The binder covers a patch of loops, strands and helix on the target, a DUF3828 domain-containing protein from Campylobacter. The surface mixes acidic and other polar side chains with aromatic rings and exposed backbone. The binder, a 90-residue minibinder, meets it mainly through its third and fourth helices.

Target sequence: MKKALFFIICAILSASGSDVNSAKNSANDARISLVKSLYIKDTYFGDHKNALSASFRSVLMQDEASAGEGEVGCLDYDPIIGGQDVCDDAKYDFELGQRDTVVVTQTCPYGAQTIIYKLVRSGGDYKIDDIYDQDPSSGRAFSVKNQILNCLNQSKEHQ

Starting binder: GEELVEKFGVFFSHPAVQQILRDAREGENSERYSRWAIDQVARQVRHIYRAEGVPFEIVQRFKRLWRENRDRPFELLDLFYDLLDAVERR

Predicted starting complex, target first:
Amino acid sequence: MKKALFFIICAILSASGSDVNSAKNSANDARISLVKSLYIKDTYFGDHKNALSASFRSVLMQDEASAGEGEVGCLDYDPIIGGQDVCDDAKYDFELGQRDTVVVTQTCPYGAQTIIYKLVRSGGDYKIDDIYDQDPSSGRAFSVKNQILNCLNQSKEHQ
Amino acid sequence: GEELVEKFGVFFSHPAVQQILRDAREGENSERYSRWAIDQVARQVRHIYRAEGVPFEIVQRFKRLWRENRDRPFELLDLFYDLLDAVERR
Repeated sequence: MKKALFFIICAILSASGSDVNSAKNSANDARISLVKSLYIKDTYFGDHKNALSASFRSVLMQDEASAGEGEVGCLDYDPIIGGQDVCDDAKYDFELGQRDTVVVTQTCPYGAQTIIYKLVRSGGDYKIDDIYDQDPSSGRAFSVKNQILNCLNQSKEHQ
Repeated sequence: GEELVEKFGVFFSHPAVQQILRDAREGENSERYSRWAIDQVARQVRHIYRAEGVPFEIVQRFKRLWRENRDRPFELLDLFYDLLDAVERR
């Protein structure tokens, strides 16, 4: 049985003043909190549809609708871990990036991966609008949303 | 087989894929490492077919191979090693 990890350090409310500090603001930032919520143990990308923008959800719905019975959809892996499994002793680092992005570095004994989340504001809240997977060998990153759209278009051309 | 070498040559001739497989071959021989290695190959293949305009049929064939065999990571990784060796002999 795996437990949902609940961070129980609730004792701090009475201690700190109103200091403005970039590191503390990063830790408490709503964008960081949203992206951290994707990494709750025993959950998968598909469990977090409410965290996604309407645009991203629409692309995922198109992908699901386009898949034939027994066929693989265009998104066939979990984009928050870049594969099918996370290593058991993964460490995560969450940093604010440019232009409402959150950069997640997942470190395992065998290597590290960088996943970049693009956020948008929607109704006063942040939502995840895209996910970028950075290729360490070239420095290029590709949009998961655009990859799904391109694959859906290519699928139509081969009908 | 020889069909797979021809179809997947674009992936297994790529230096980044070859390096992942060479490192894995000399690395830990465990299920955990094998699962990580096949995921890294698949990730690198995704970067390749986005960047290099690989025919859609080849992309779909690789995606099917990976998904159908990812629960048998030792066997899939051994297939990847065979493809690496075959491509290097060309």

Nothing here is measured: the structures and the effects on binding are a prediction model's estimates, presumably sensible ones. Each round edits the running best, initially the starting binder, and is compared with it.

Can E to K at position 28, with H to F at position 47, be regarded as beneficial for engaging the target?

Yes, the pair is predicted to be beneficial, and both edits enter the running best. The binder's E28, in a loop, only grazes target Y110, and K28 has no lasting contact. On helix 3, F47 lies against target D133, Q134, D135 and F142, just as H47 does. A less polar ring may suit the target's F142 better, though neither edit is tested alone.

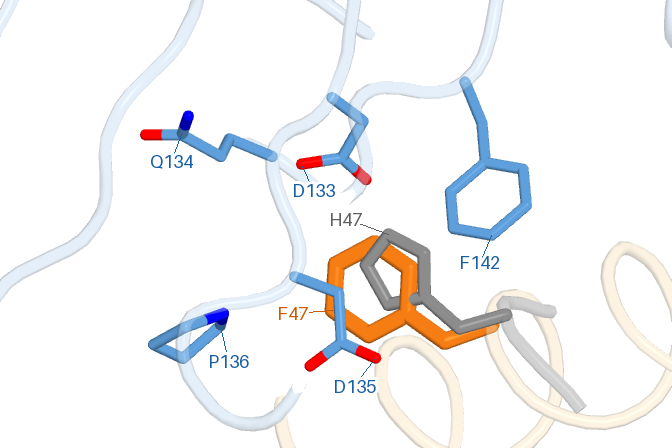
H to F at position 47, with the old side chain in gray, the new one in orange and target residues D133 to P136 and F142 in blue. Each close-up shows one of several predicted models, with close polar atoms joined by dashes; the text follows the consensus of the predictions, so the two can differ.

Can a variant with R to K at position 32 and R to G at position 43 out-bind the running best?

No, it is predicted to fall far short, and it cannot be placed reliably on the target. Both positions are on helix 3, where R32 forms a salt bridge with target D88. The binder's R43 forms another with target D133 and hydrogen bonds to Q113 and the backbone of T114. Lysine keeps the charge, whereas glycine removes the side chain and tends to loosen a helix, so position 43 is the likelier cause.

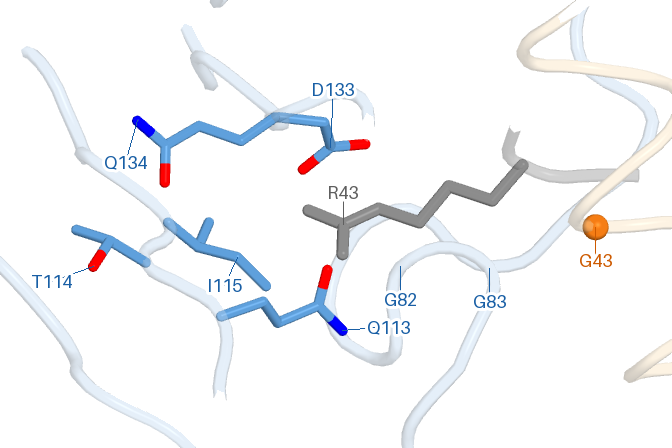
R to G at position 43, near target Q113, T114 and D133.

What do R to N at position 35 and D to R at position 39 do to the binder's affinity?

They lower predicted affinity sharply, leaving no dependable binding arrangement. On helix 3, R35 rests against target D85, while D39 sits on target G83 and hydrogen bonds to the backbone of Q84 and D85. Arginine might seem a better neighbor for the acidic D85, but it is bulky and cannot accept hydrogen bonds as aspartate does. Losing the charge at 35 may also contribute.

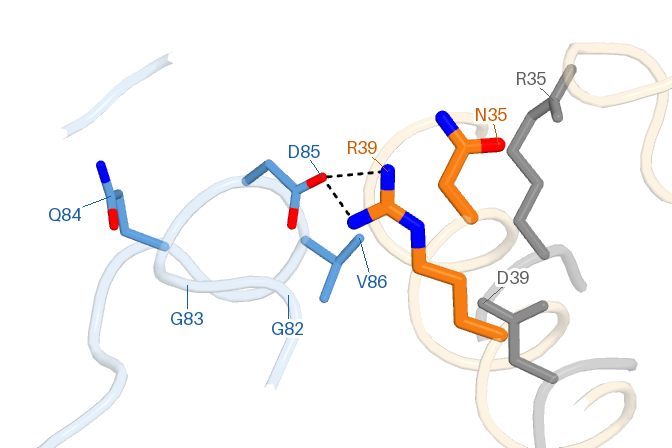
R to N at position 35 and D to R at position 39, beside target G83, Q84 and D85.

Which direction does binding move with R to S at position 32 and D to E at position 85?

Nowhere much: predicted binding stays about flat, and the edits are not kept. The binder's S32 replaces the salt bridge to target D88 with a hydrogen bond, which suggests that arginine is dispensable here. The binder's own position 85, on helix 5, makes no sustained contact in either form.

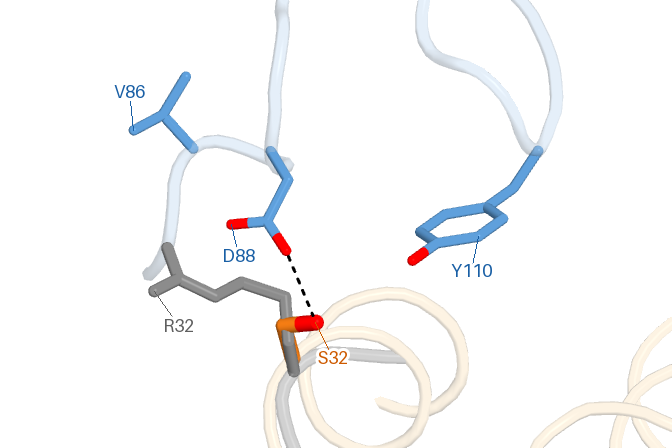
R to S at position 32, near target V86, D88 and Y110.

Do Y to S at position 49 and W to R at position 66 benefit engagement of the target?

Yes, they bring a predicted benefit and are carried forward. Position 49, on helix 3, has no steady partner on the target either way. On helix 4, W66 leans on target D76 and Y77, whereas R66 lies against Q84. The binder's R70 gains a salt bridge with target D85, while its R50 and R67 lose contacts. A positive side chain plausibly suits this acidic loop, but the gain belongs to the pair.

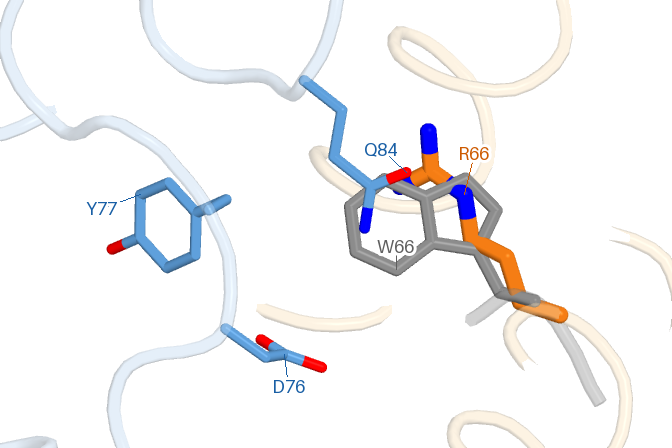
W to R at position 66, with target D76, Y77 and Q84.

With A to F at position 24 and F to L at position 56, can the binder outdo the running best?

No, its predicted binding falls short. On helix 2, F24 brushes target Y110, where A24 has no regular contact. On helix 4, F56 spreads across target C151, Q154, S155 and H158, but L56 reaches only Q154. Leucine probably covers this target helix less well than a broad ring does.

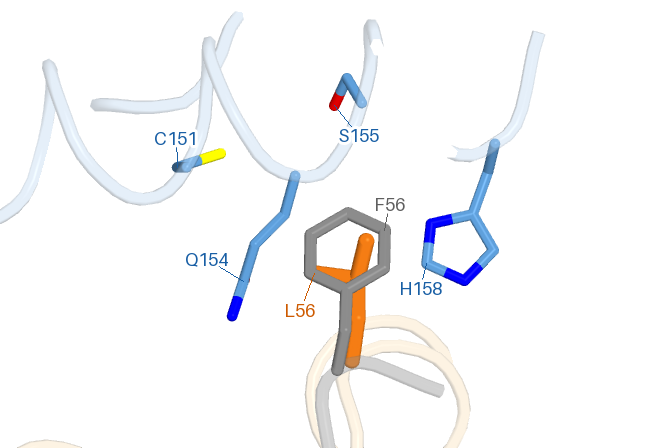
F to L at position 56, facing target C151, Q154, S155 and H158.

What happens to affinity with R to K at position 50 and E to D at position 57?

Nothing meaningful: computed affinity holds steady, and the running best stands. On helix 3, K50 rests on target F142 as R50 does, probably through the hydrocarbon stem that both have. On helix 4, the shorter D57 gives up only a faint touch on target H158.

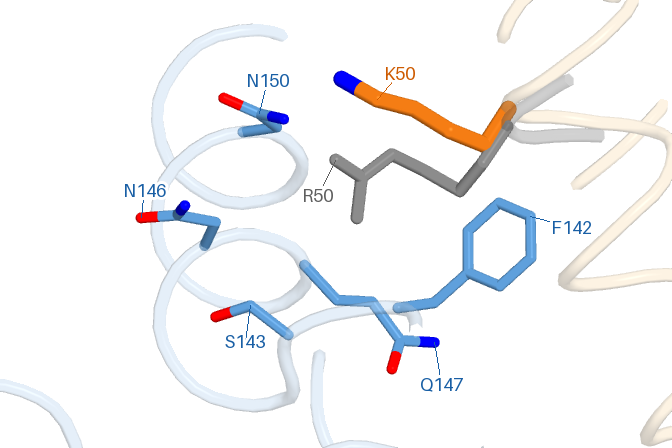
R to K at position 50, near target F142, Q147 and N150.

Which way does binding go with Y to W at position 33 and R to L at position 70?

Steeply downward in the prediction, with no trustworthy placement of the binder. In the running best, Y33 on helix 3 meets target Y110, and the loop residue R70 forms a salt bridge with target D85. Leucine cannot make that bridge, and tryptophan may fit poorly against Y110. Either or both could be responsible.

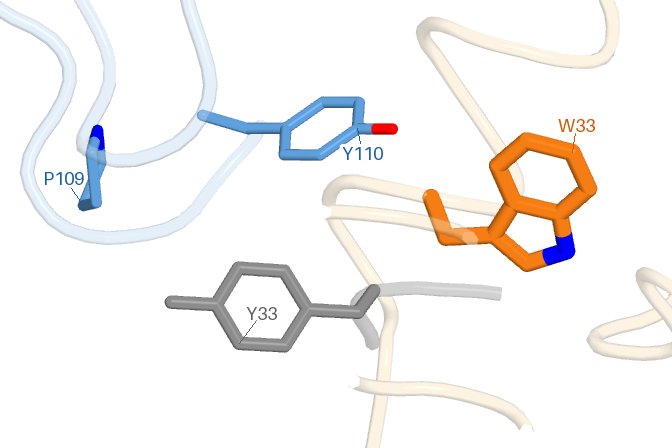
Y to W at position 33, with the variant laid onto the earlier design's pose beside target P109 and Y110.

Can A to I at position 24 and R to S at position 66 be counted as beneficial?

No, they are predicted to be highly detrimental. Position 24 engages the target in neither form. The short S66 loses the contact that R66 makes with target Q84, and the binder's R43 stops packing against target D133, although hydrogen bonds appear elsewhere. Position 66 may need a side chain long enough to reach the target's loop.

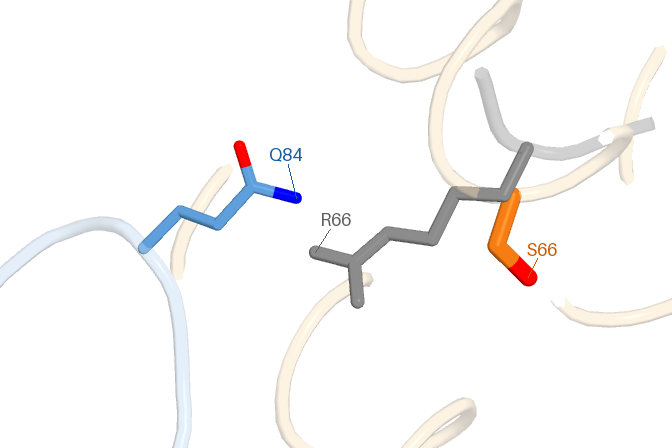
R to S at position 66, beside target Q84.

Can the variant carrying D to E at position 39 and F to R at position 56 out-bind the running best?

No, it falls far short in modelled binding. The longer E39 keeps the hydrogen bond to the target backbone at Q84 but loses the one at D85. The binder's R56 trades broad packing for a hydrogen bond to target S155. The whole binder shifts, and its R43 loses the salt bridge to target D133. Both edits disturb contacts, so their effects cannot be separated.

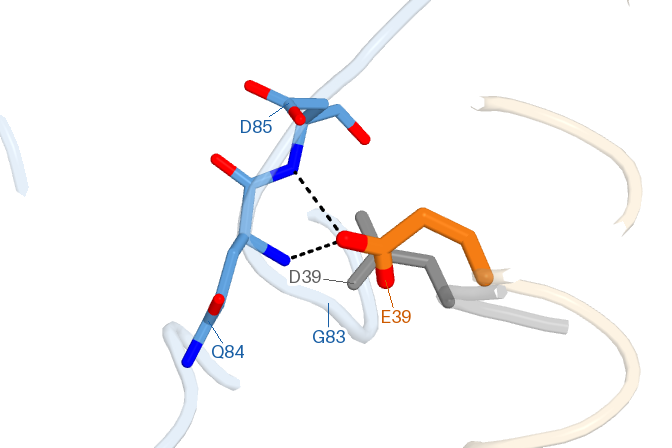
D to E at position 39, against target G83, Q84 and D85.

What do D to L at position 23 and Q to N at position 44 do to affinity?

They lower predicted affinity greatly. On helix 2, D23 has no stable contact, while L23 touches target F7, outside the main site. On helix 3, Q44 skims target D135, P136 and S137, and the shorter N44 loses that touch. The salt bridge from binder R70 to target D85 also goes. These modest changes do not fully explain so large a drop.

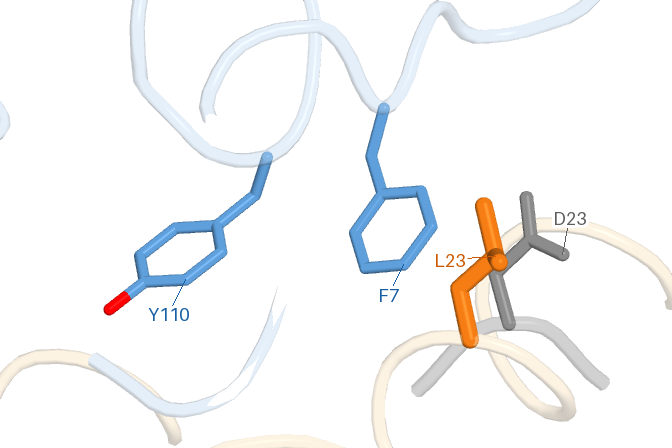
D to L at position 23, with target F7 and Y110.

In which direction do A to Q at position 24 and F to Y at position 56 move binding?

Far downward, by prediction. Position 24 again finds no partner. The binder's Y56 keeps target Q154 and H158 but loses C151 and S155. The binder settles differently, gaining some contacts but breaking its salt bridges from R32 to target D88 and from R43 to target D133. One possible reading is that the site accommodates tyrosine's added hydroxyl poorly.

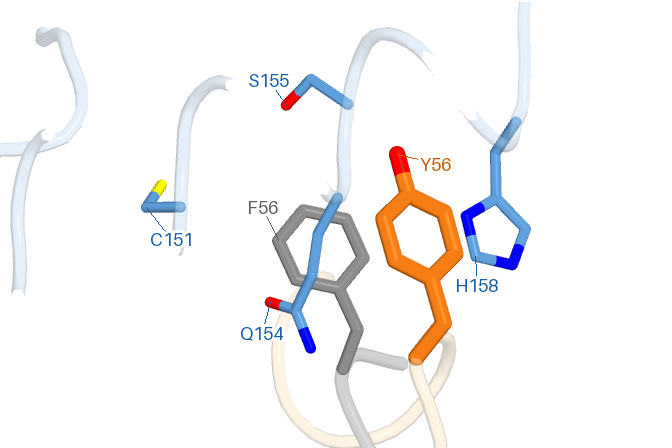
F to Y at position 56, facing target C151, Q154, S155 and H158.

Are Y to W at position 33 and F to T at position 56 beneficial for engaging the target?

No, they are predicted to be severely detrimental, and no convincing complex emerges. The edits replace the binder's ring against target Y110 and its ring against the helix bearing C151 and H158. Threonine is small and a poor helix former, but W33 also appears in the earlier variant with L70 that cannot be placed, so both edits are suspect.

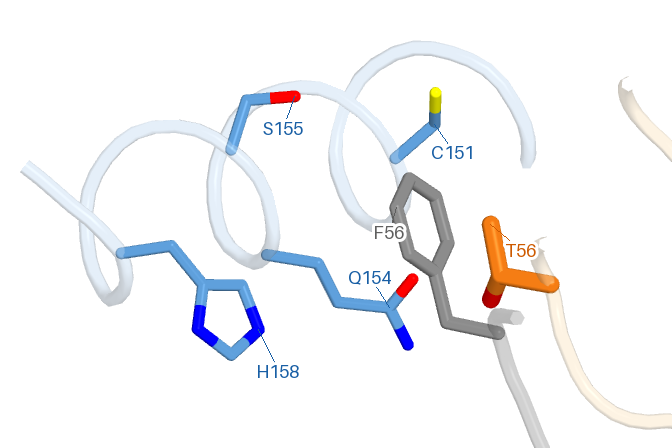
F to T at position 56, with target C151, Q154, S155 and H158.

Can a variant with K to E at position 28 and R to E at position 50 out-bind the running best?

Yes, it is predicted to, and it becomes the running best. Position 28 returns to its starting glutamate and its light touch on target Y110. The binder's E50 keeps the contact that R50 has with target F142, adds packing against Q147 and hydrogen bonds to N150. Nearby, binder Q44 bonds to target D135 and binder A51 meets target F142. The contacts point toward position 50, where glutamate offers both a stem for packing and a hydrogen bond acceptor, though that edit is not isolated.

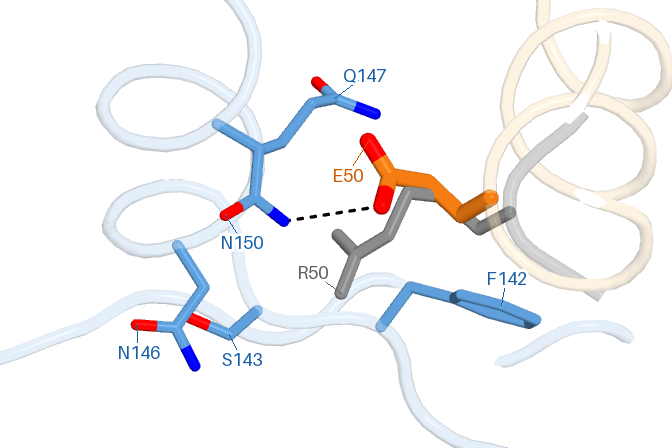
R to E at position 50, near target F142, Q147 and N150.

How does affinity respond to D to N at position 39 and R to F at position 46?

Predicted affinity drops a long way. The binder shifts, and its N39 bonds to the target backbone at D78 instead of Q84 and D85. On helix 3, R46 lies against target Y77, bonds to the backbone of G82 and forms a salt bridge with D133. F46 keeps Y77 and gains target Q147, but a ring cannot replace those polar links, which probably help to position the helix.

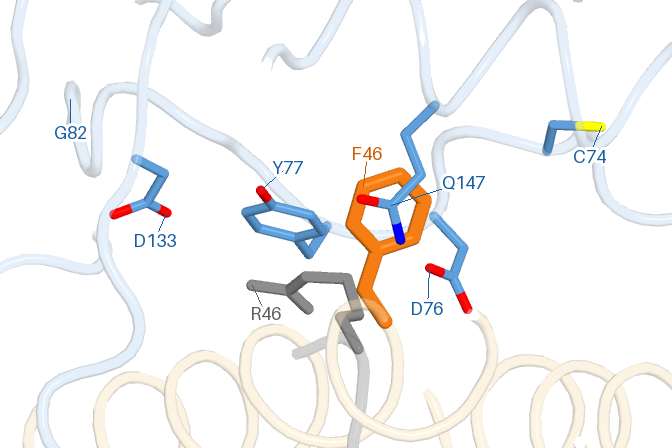
R to F at position 46, among target Y77, G82, D133 and Q147.

Where does binding move with R to K at position 46 and F to L at position 47?

Sharply downward, as computed. The binder's K46 touches target Y77 and F142 but loses the bonds to G82 and D133, so charge alone does not preserve them. Its L47 keeps only target F142, giving up D133, Q134 and D135. Binder R43, Q44 and E50 lose hydrogen bonds as well. Both edits look conservative, which suggests that exact shape matters here.

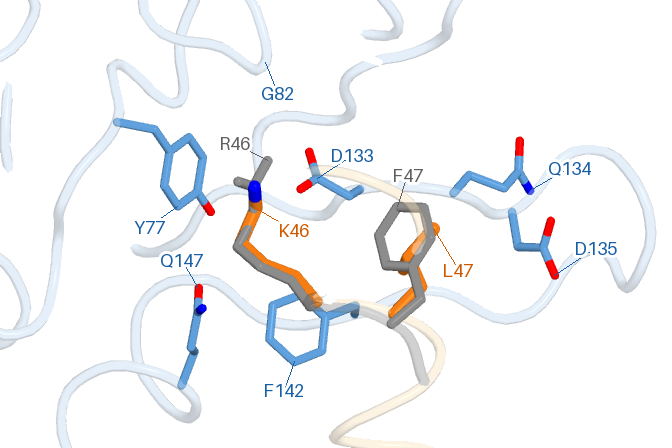
R to K at position 46 and F to L at position 47, near target Y77, G82, D133 and F142.

Can A to L at position 16 and E to V at position 28 be regarded as beneficial?

No, they are predicted to be inconsequential and are not kept. On helix 2, L16 rests on target S137, which A16 only grazes, while V28 loses a slight touch on target Y110. These peripheral contacts appear to count for little, or to cancel.

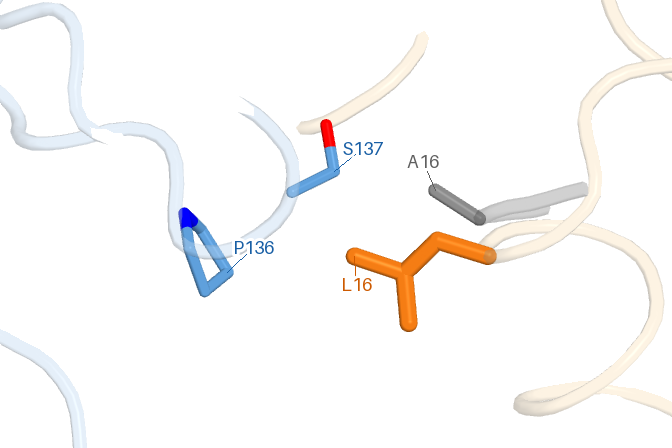
A to L at position 16, beside target P136 and S137.

Which design ranks best overall?

It is the one with H to F at position 47, Y to S at position 49, R to E at position 50 and W to R at position 66. It is predicted to bind far better than the start, and its interface is modelled with confidence.

Its sequence: GEELVEKFGVFFSHPAVQQILRDAREGENSERYSRWAIDQVARQVRFISEAEGVPFEIVQRFKRLRRENRDRPFELLDLFYDLLDAVERR

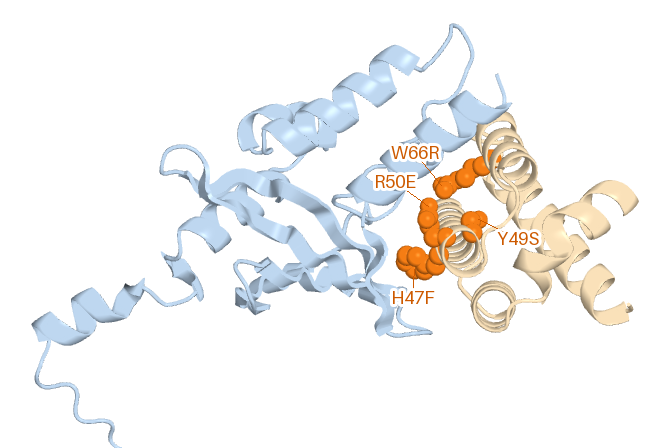
The whole final complex, with the target in pale blue, the binder in pale orange and the side chains that differ from the start as orange spheres.

What does this target want from a binder?

Since the edits come in pairs, preferences at single positions are inferences. The predictions favor an interface centered on binder helix 3, with aspartate at 39 for the target backbone at Q84 and D85, and arginines at 43 and 46 for target D133 and nearby backbone. They favor phenylalanine at 47 against target F142 and glutamate at 50 reaching N150, with binder Y33 and W36 retained against target Y110.

Beyond that helix, they favor phenylalanine at 56 against the target's helix and arginines at 66 and 70 for target Q84 and D85. Binder positions 16, 28, 32 and 57 appear more tolerant. The predictions argue against shortening the side chains at 43, 44 or 66, enlarging the ring at 33, or assuming that a close chemical relative will serve at 39, 46, 47 or 56.